# An antibody Fv at the helices and loops of a nucleotidyltransferase domain

The starting design was an antibody Fv that sat with its heavy chain (HC) mostly against target helices and its light chain (LC) mostly against neighboring loops. Its target was a polymerase beta nucleotidyltransferase domain-containing protein from Bacteroidota.

Target sequence: MISQIRDHSEEIKMICKDHFVSKLFLFGSAVNGVFKPESDLDFAVLFSEKLTPLEHGEAFFSLQNALEKLFGRKVDLISYRVVKNPIFKEELDKTKITLYAA

Starting design: VH: EVQLVQSGAEVKKPGSSVKVSCKASGGTIRKYNVSWVRQAPGQGLEWMGGILPIYGLINYAQKFQGRVTITADESTSTAYMELSSLRSEDTAVYYCARQRFFAPLEKSWGQGTLVTVSS VL: NFMLTQPHSVSESPGKTVTISCTRSSGNIGDSFVYWYQQRPGSAPTTVIYRDDKRLSGVPDRFSGSIDSSSNSASLTISGLKTEDEADYYCQSWDLSVQDAVFGGGTKLTVL

A model of the two together, with the target as the first chain:
Amino acid sequence: MISQIRDHSEEIKMICKDHFVSKLFLFGSAVNGVFKPESDLDFAVLFSEKLTPLEHGEAFFSLQNALEKLFGRKVDLISYRVVKNPIFKEELDKTKITLYAA
Amino acid sequence: EVQLVQSGAEVKKPGSSVKVSCKASGGTIRKYNVSWVRQAPGQGLEWMGGILPIYGLINYAQKFQGRVTITADESTSTAYMELSSLRSEDTAVYYCARQRFFAPLEKSWGQGTLVTVSS
Amino acid sequence: NFMLTQPHSVSESPGKTVTISCTRSSGNIGDSFVYWYQQRPGSAPTTVIYRDDKRLSGVPDRFSGSIDSSSNSASLTISGLKTEDEADYYCQSWDLSVQDAVFGGGTKLTVL
Repeated sequence: MISQIRDHSEEIKMICKDHFVSKLFLFGSAVNGVFKPESDLDFAVLFSEKLTPLEHGEAFFSLQNALEKLFGRKVDLISYRVVKNPIFKEELDKTKITLYAA
Repeated sequence: EVQLVQSGAEVKKPGSSVKVSCKASGGTIRKYNVSWVRQAPGQGLEWMGGILPIYGLINYAQKFQGRVTITADESTSTAYMELSSLRSEDTAVYYCARQRFFAPLEKSWGQGTLVTVSS
Repeated sequence: NFMLTQPHSVSESPGKTVTISCTRSSGNIGDSFVYWYQQRPGSAPTTVIYRDDKRLSGVPDRFSGSIDSSSNSASLTISGLKTEDEADYYCQSWDLSVQDAVFGGGTKLTVL
């Protein structure tokens, strides 16, 4: 699965630039498990600190749709900045891989 | 290209409220930031707040916090701005603007609504 | 709590270049995006520059925006001035600490 994601690296870069992404991470079963045809893709995102709250909301909605269109499957997108659960944060940080950094 | 059509001019007494509408003709407001900006006679522009209807996100300028209410009706593609406890200093032209910040980039402004506050 | 200061008026001849400054009083101009609006008398504002230096679709390429961190300012530059460019111009940025927009006082451009 990771190699299939990396085959789209140029599209991911363009999408991230267009949405003012600071960092985009892949996590979940695409990284640490068996990825099935019905599996959702799990991404975590940091946006530019220059975005207003309403711009952040627009960027989040538009990025999720763009990634779903690119990969042809459901995307679960989370905002990395607001992850507070320490158990989930630790697991995310252990398993995430960086797909894009500004 | 979407046209934003605002409600007509209003004359109000101090202490009352005004509700200005902003209808997106030929489009939607659901996925867009709709902002409200006012301009007093002979003065510059002043941001009042905005709404992103798809997530129910609303942000108000500090100066207007507690007096302004911004809402949206997605079924009619109409945003509203209500300003309460009106004073003479609230006499201004009130503009709405609909924008998308991500490709394709769009910004449309309404024609403005004159609100006059006088006794 | 910062202000954006613009000159009250500028003037220049047709075909020449004018630059309108927008100076931030505190903090860094680069902390948030800068926008530029044009307003002709009796009309609603229109956006000419968004996110520091990007032109909105339909804006002539003789309009450009820039940021100068050393002077803590943004600039709108209009080359090849035309009489139709005569308008009021406003810069705007965001105070992200309080999530509020800050407008400059506006600049009246006269094309002589």

All structures and binding effects here were computed, so experiments might show something different. Numbering runs sequentially along each chain, not by an antibody scheme, and binder residues carry an HC or LC label.

CDR-H1 and CDR-H2 lay along the target helix bearing Leu54, Gly57, Glu58 and Phe61, while CDR-H3 reached across to His19 and Phe20. The light chain met Phe20, Lys50, Thr52, Pro53 and Glu55. Each round compared one swap with the reference, the best design up to that point.

## CDR-H1 and the helix

Round 1 tested HC p.Asn33Ile, where asparagine touched target Leu54 and made a backbone hydrogen bond to Glu58. The mutant was predicted to bind more avidly and became the reference. Isoleucine rested against Leu54, Glu55 and Glu58, probably suiting the leucine and the glutamates' carbon stems better than a polar amide did.

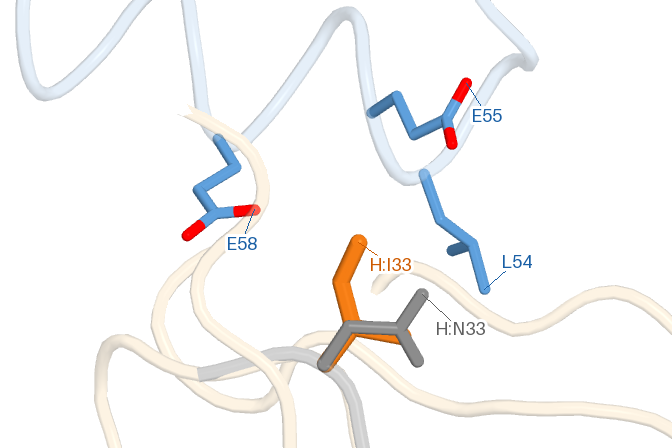
HC p.Asn33Ile, with the old side chain gray, the new one orange, and target Leu54, Glu55 and Glu58 blue. Dashes in these pictures mark polar contacts in a single prediction; the text goes by what most predictions agree on, which may be fewer bonds.

## The light chain and the Lys50 loop

Round 2 tried LC p.Gly30Ala, at a glycine with a backbone hydrogen bond to target Lys50. The predicted effect on binding was neutral. The bond survived, and the methyl group found no new partner.

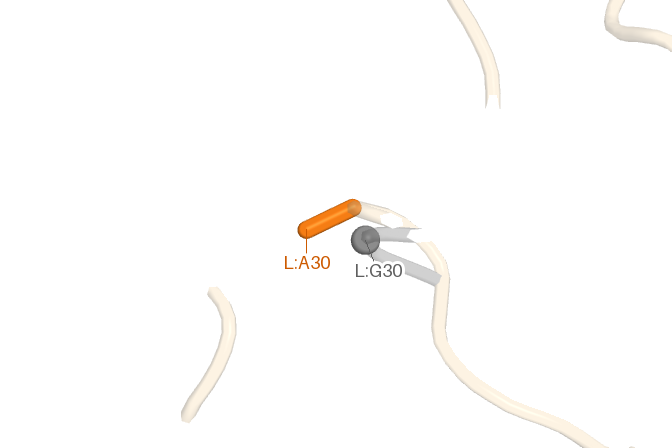
LC p.Gly30Ala, with no target residue near enough to draw.

In round 3, LC p.Asp31Glu lengthened an aspartate that only grazed target Lys50. The variant was modelled as neither stronger nor weaker. Glutamate stayed just as peripheral.

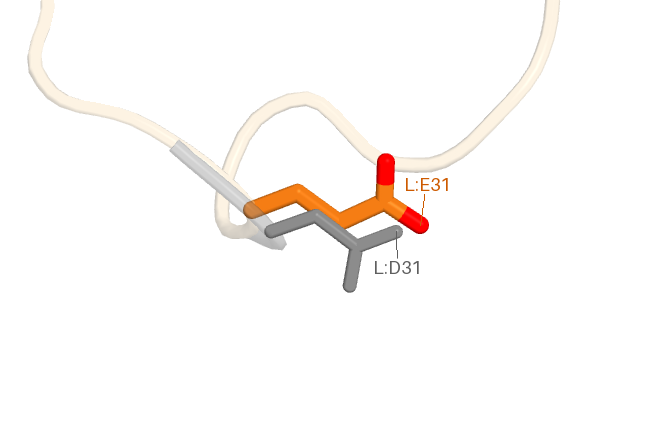
LC p.Asp31Glu, with no target residue in drawing range.

Round 4 made LC p.Leu96Gln, where leucine leaned on target Lys50 and Thr52. The swap seemed to enhance computed affinity and was carried forward. Glutamine hydrogen-bonded to the backbone of Glu49 and Lys50, suggesting that this loop's exposed main chain preferred a polar partner. Nearby, LC Trp94 gained contact with target Pro53, while LC Gly30 lost its bond to Lys50.

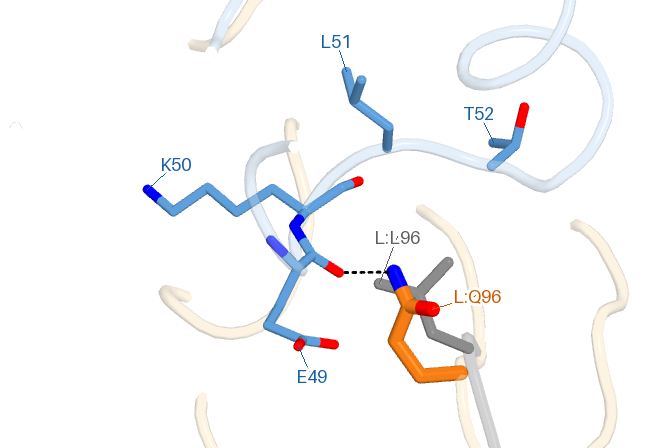
LC p.Leu96Gln beside target Glu49, Lys50, Leu51 and Thr52.

## Along the helix from Leu54 to Phe61

Round 5 brought HC p.Tyr55Met to a ring lying against target Gly57, Phe60 and Phe61. Checked in silico, it looked like a wash. Methionine covered the same residues, so nonpolar bulk apparently sufficed.

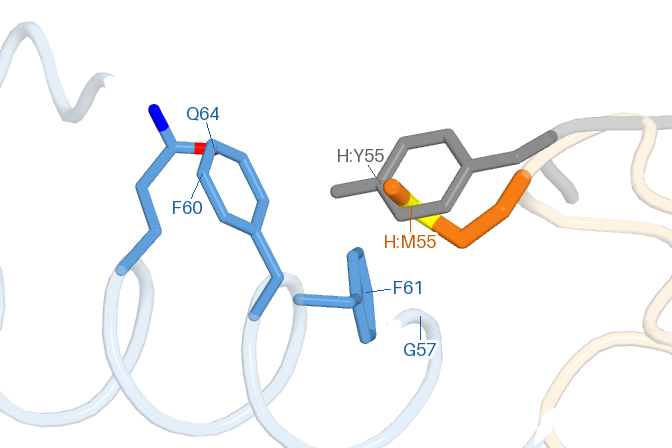
HC p.Tyr55Met with target Gly57, Phe60, Phe61 and Gln64.

Round 6 tested HC p.Gly50Ser, where glycine scarcely reached target Leu54. The mutant was expected to bind less avidly than the reference. Serine's contact was equally faint, although HC Leu52 and HC Leu57 now met Leu54. The contacts did not explain the setback.

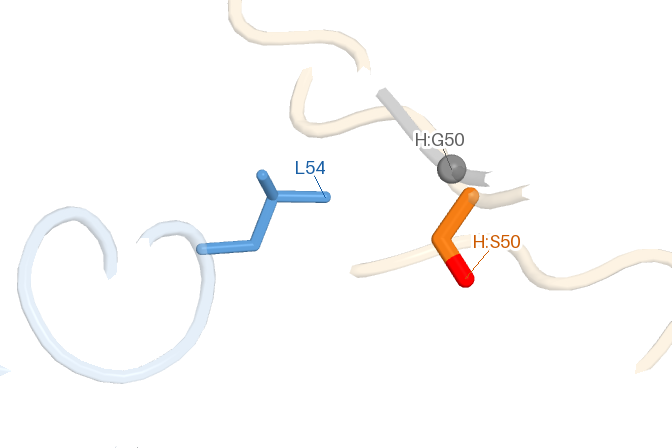
HC p.Gly50Ser near target Leu54.

In round 7, HC p.Ile33Tyr replaced the isoleucine, which in the current reference touched target Leu54 and Glu55. The predicted effect was strongly detrimental. No reliable bound arrangement emerged; possibly the ring was too large for a space that accommodated asparagine and isoleucine.

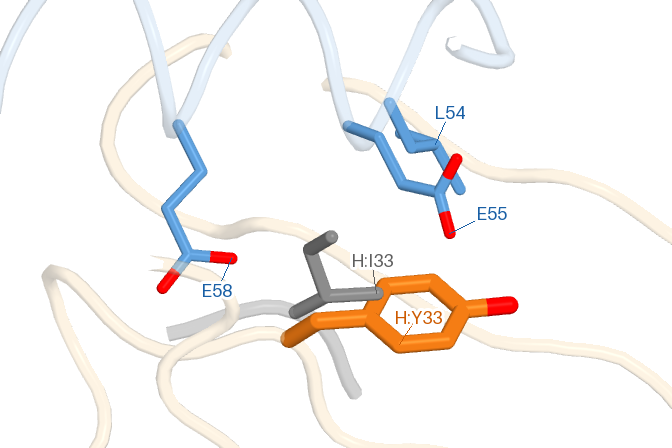
HC p.Ile33Tyr with target Leu54, Glu55 and Glu58.

Round 8 built LC p.Tyr35Leu, removing a hydrogen-bond partner of target Glu55. The variant was predicted to be neither a stronger nor a weaker binder. Leucine made no consistent target contact, and LC Phe33 lost touch with target Leu51. The hydrogen bond apparently contributed little, perhaps because water could replace it.

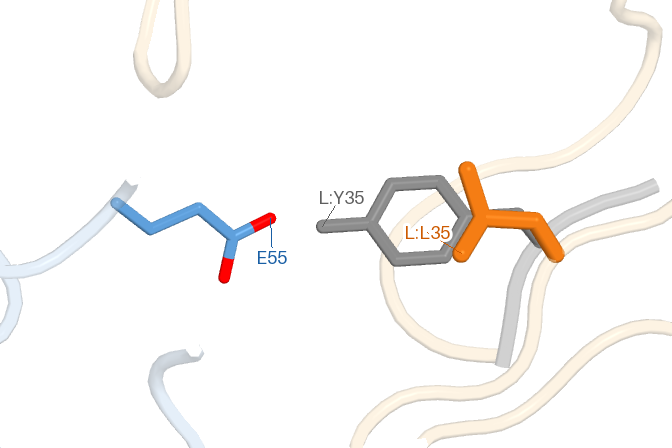
LC p.Tyr35Leu near target Glu55.

Round 9, HC p.Ile54Val, trimmed a side chain resting on target Phe61. It seemed to leave modelled affinity intact. Valine still reached the ring, so the extra carbon was probably dispensable.

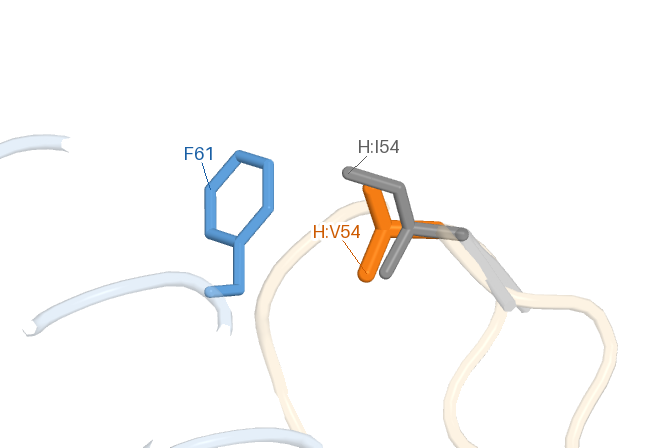
HC p.Ile54Val beside target Phe61.

## The light chain along Glu49 to Pro53

Round 10 tried LC p.Trp94Gln, where tryptophan covered target Thr52 and Pro53. In silico, it looked like a downgrade. Glutamine kept only Thr52, suggesting that the ring's fit against proline mattered. Neighbors shifted too: LC Gly30 regained its bond to target Lys50, LC Gln96 lost its own, and LC Phe33 left target Leu51.

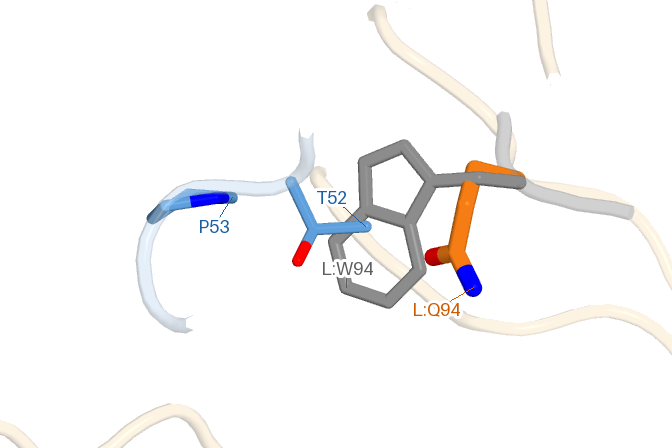
LC p.Trp94Gln with target Thr52 and Pro53.

In round 11, LC p.Asp31His changed the aspartate skimming target Glu49 and Lys50. The mutant was expected to bind much as the reference did. Histidine remained at the fringe, and LC Gln96 lost its bond to the Lys50 backbone at no evident cost.

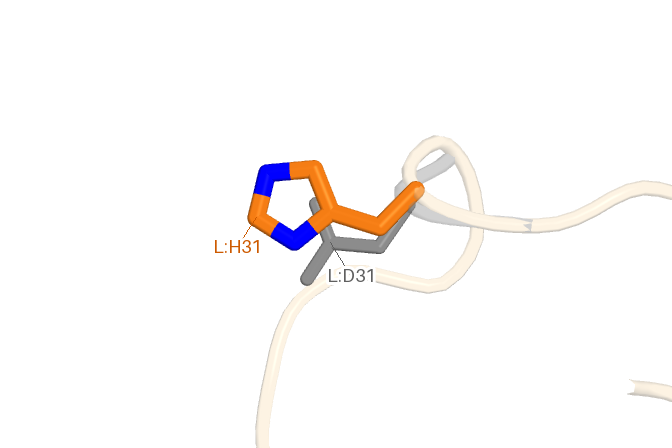
LC p.Asp31His, with no target residue close enough to show.

Round 12 tested LC p.Trp94Phe, at the tryptophan over target Thr52 and Pro53. The computed effect was neutral. Phenylalanine kept both contacts, which, taken with round 10, suggested that an aromatic face mattered more than ring size.

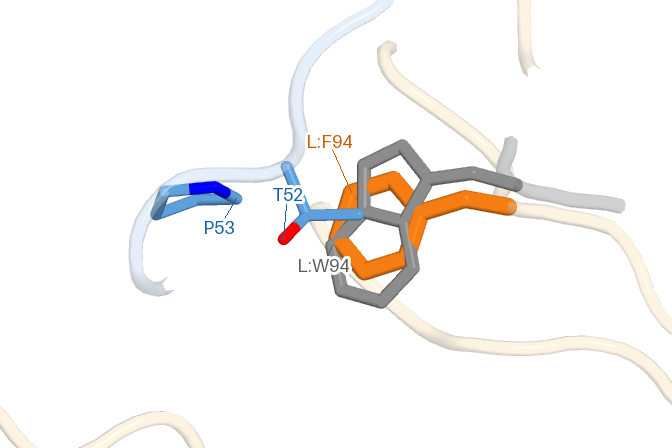
LC p.Trp94Phe beside target Thr52 and Pro53.

## CDR-H3 and CDR-H2 around Glu58

Round 13 built HC p.Phe101Val. The phenylalanine touched target Phe20, Leu51, Glu55, Glu58 and Ala59, and made a backbone hydrogen bond to Glu58. The variant was modelled as neither stronger nor weaker. Valine retained only that bond, but HC Phe102 may have compensated by gaining contact with Glu55 and backbone hydrogen bonds to His19 and Glu58.

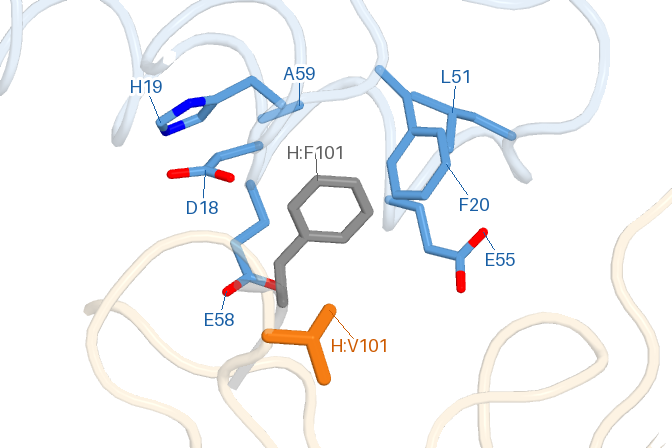
HC p.Phe101Val among target Asp18, His19, Phe20, Leu51, Glu55, Glu58 and Ala59.

Round 14 made HC p.Gly50Trp, at the glycine just brushing target Leu54. It seemed to diminish predicted affinity sharply, and the complex could not be placed with confidence. Since serine had also fared poorly, this position probably had little room for a side chain.

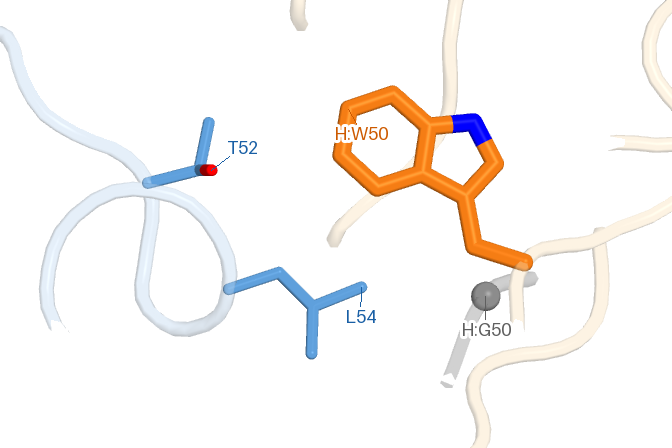
HC p.Gly50Trp near target Thr52 and Leu54.

Round 15 tried HC p.Leu52Lys, where leucine lay over target Gly57 and Glu58. Checked in silico, it looked like a major downgrade. Lysine still touched Glu58 and formed a salt bridge with it, but left Gly57, while HC Tyr55 lost target Phe60. Glycine leaves a shallow hollow on a helix, and the charge pair likely could not repay the loss of nonpolar cover there.

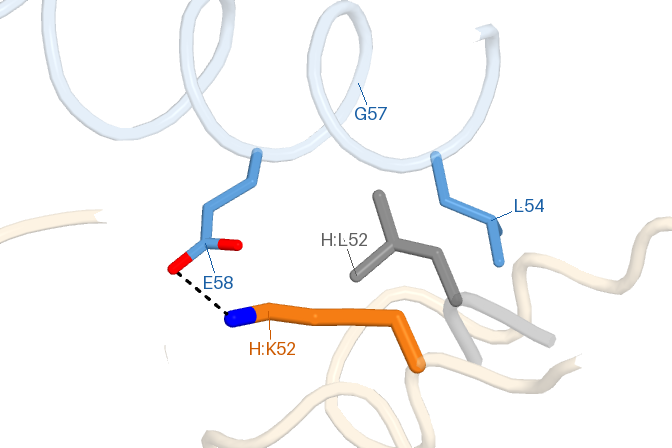
HC p.Leu52Lys with target Leu54, Gly57 and Glu58.

## The CDR3 loops

In round 16, LC p.Gln96Lys replaced the glutamine bonded to the backbone of target Glu49 and Lys50. The mutant was predicted to bind about as avidly as the reference. Lysine kept only the Glu49 bond, which may have been enough, even though LC Gln99 lost contact with target Pro53.

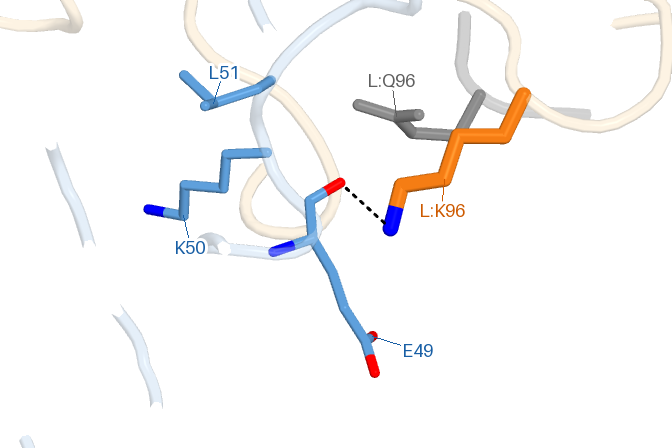
LC p.Gln96Lys beside target Glu49, Lys50 and Leu51.

Round 17 tested HC p.Phe102Leu, at a ring that rested on target Ser62 in the reference. The predicted effect was favorable, and the swap was kept. Leucine nestled among target His19, Phe20, Glu58 and Ala59, with a backbone hydrogen bond to Glu58. Meanwhile LC Phe33 left target Leu51, and LC Asp52 lost a salt bridge to target Lys50. Leucine may have fitted the recess more easily, though phenylalanine had reached the same residues in the starting design.

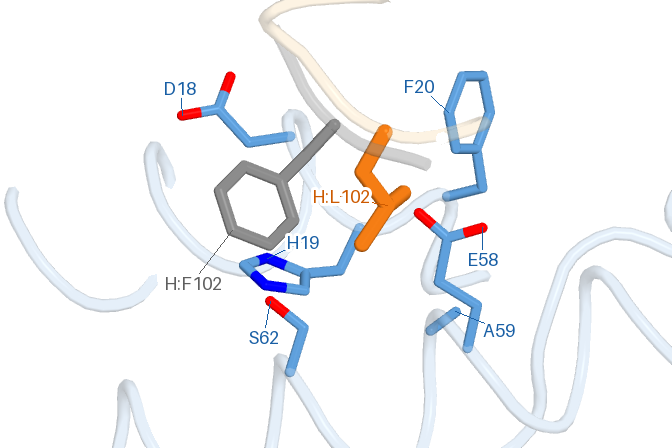
HC p.Phe102Leu among target Asp18, His19, Phe20, Glu58, Ala59 and Ser62.

## The whole interface

The best design combined HC p.Asn33Ile/p.Phe102Leu with LC p.Leu96Gln. It was predicted to be a far better binder than the start, with a confidently modelled interface.

Final design: VH: EVQLVQSGAEVKKPGSSVKVSCKASGGTIRKYIVSWVRQAPGQGLEWMGGILPIYGLINYAQKFQGRVTITADESTSTAYMELSSLRSEDTAVYYCARQRFLAPLEKSWGQGTLVTVSS VL: NFMLTQPHSVSESPGKTVTISCTRSSGNIGDSFVYWYQQRPGSAPTTVIYRDDKRLSGVPDRFSGSIDSSSNSASLTISGLKTEDEADYYCQSWDQSVQDAVFGGGTKLTVL

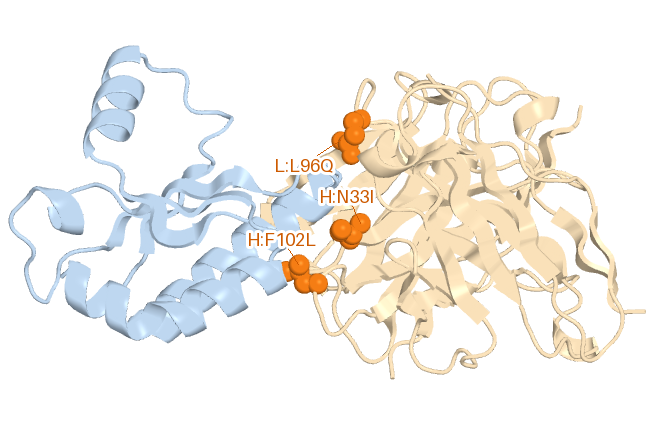
The final complex, with the target pale blue, the binder pale orange and the side chains that differ from the start as orange spheres.

On the target's helical surface, the predictions favored medium-sized nonpolar side chains: HC Ile33 against Leu54 and Glu55, HC Leu52 over Gly57 and Glu58, and HC Leu102 beside His19 and Phe20. Along the adjoining loop, they favored an aromatic ring at LC 94 for Thr52 and Pro53, and a long hydrogen-bond donor at LC 96, glutamine or lysine, for the Glu49 backbone.

They tolerated the individual swaps tried at HC 54, 55 and 101 and at LC 30, 31 and 35. They argued against enlarging HC Gly50, putting a bulky ring at HC 33, trading the LC 94 ring for an amide, or placing lysine at HC 52, even with a salt bridge on offer.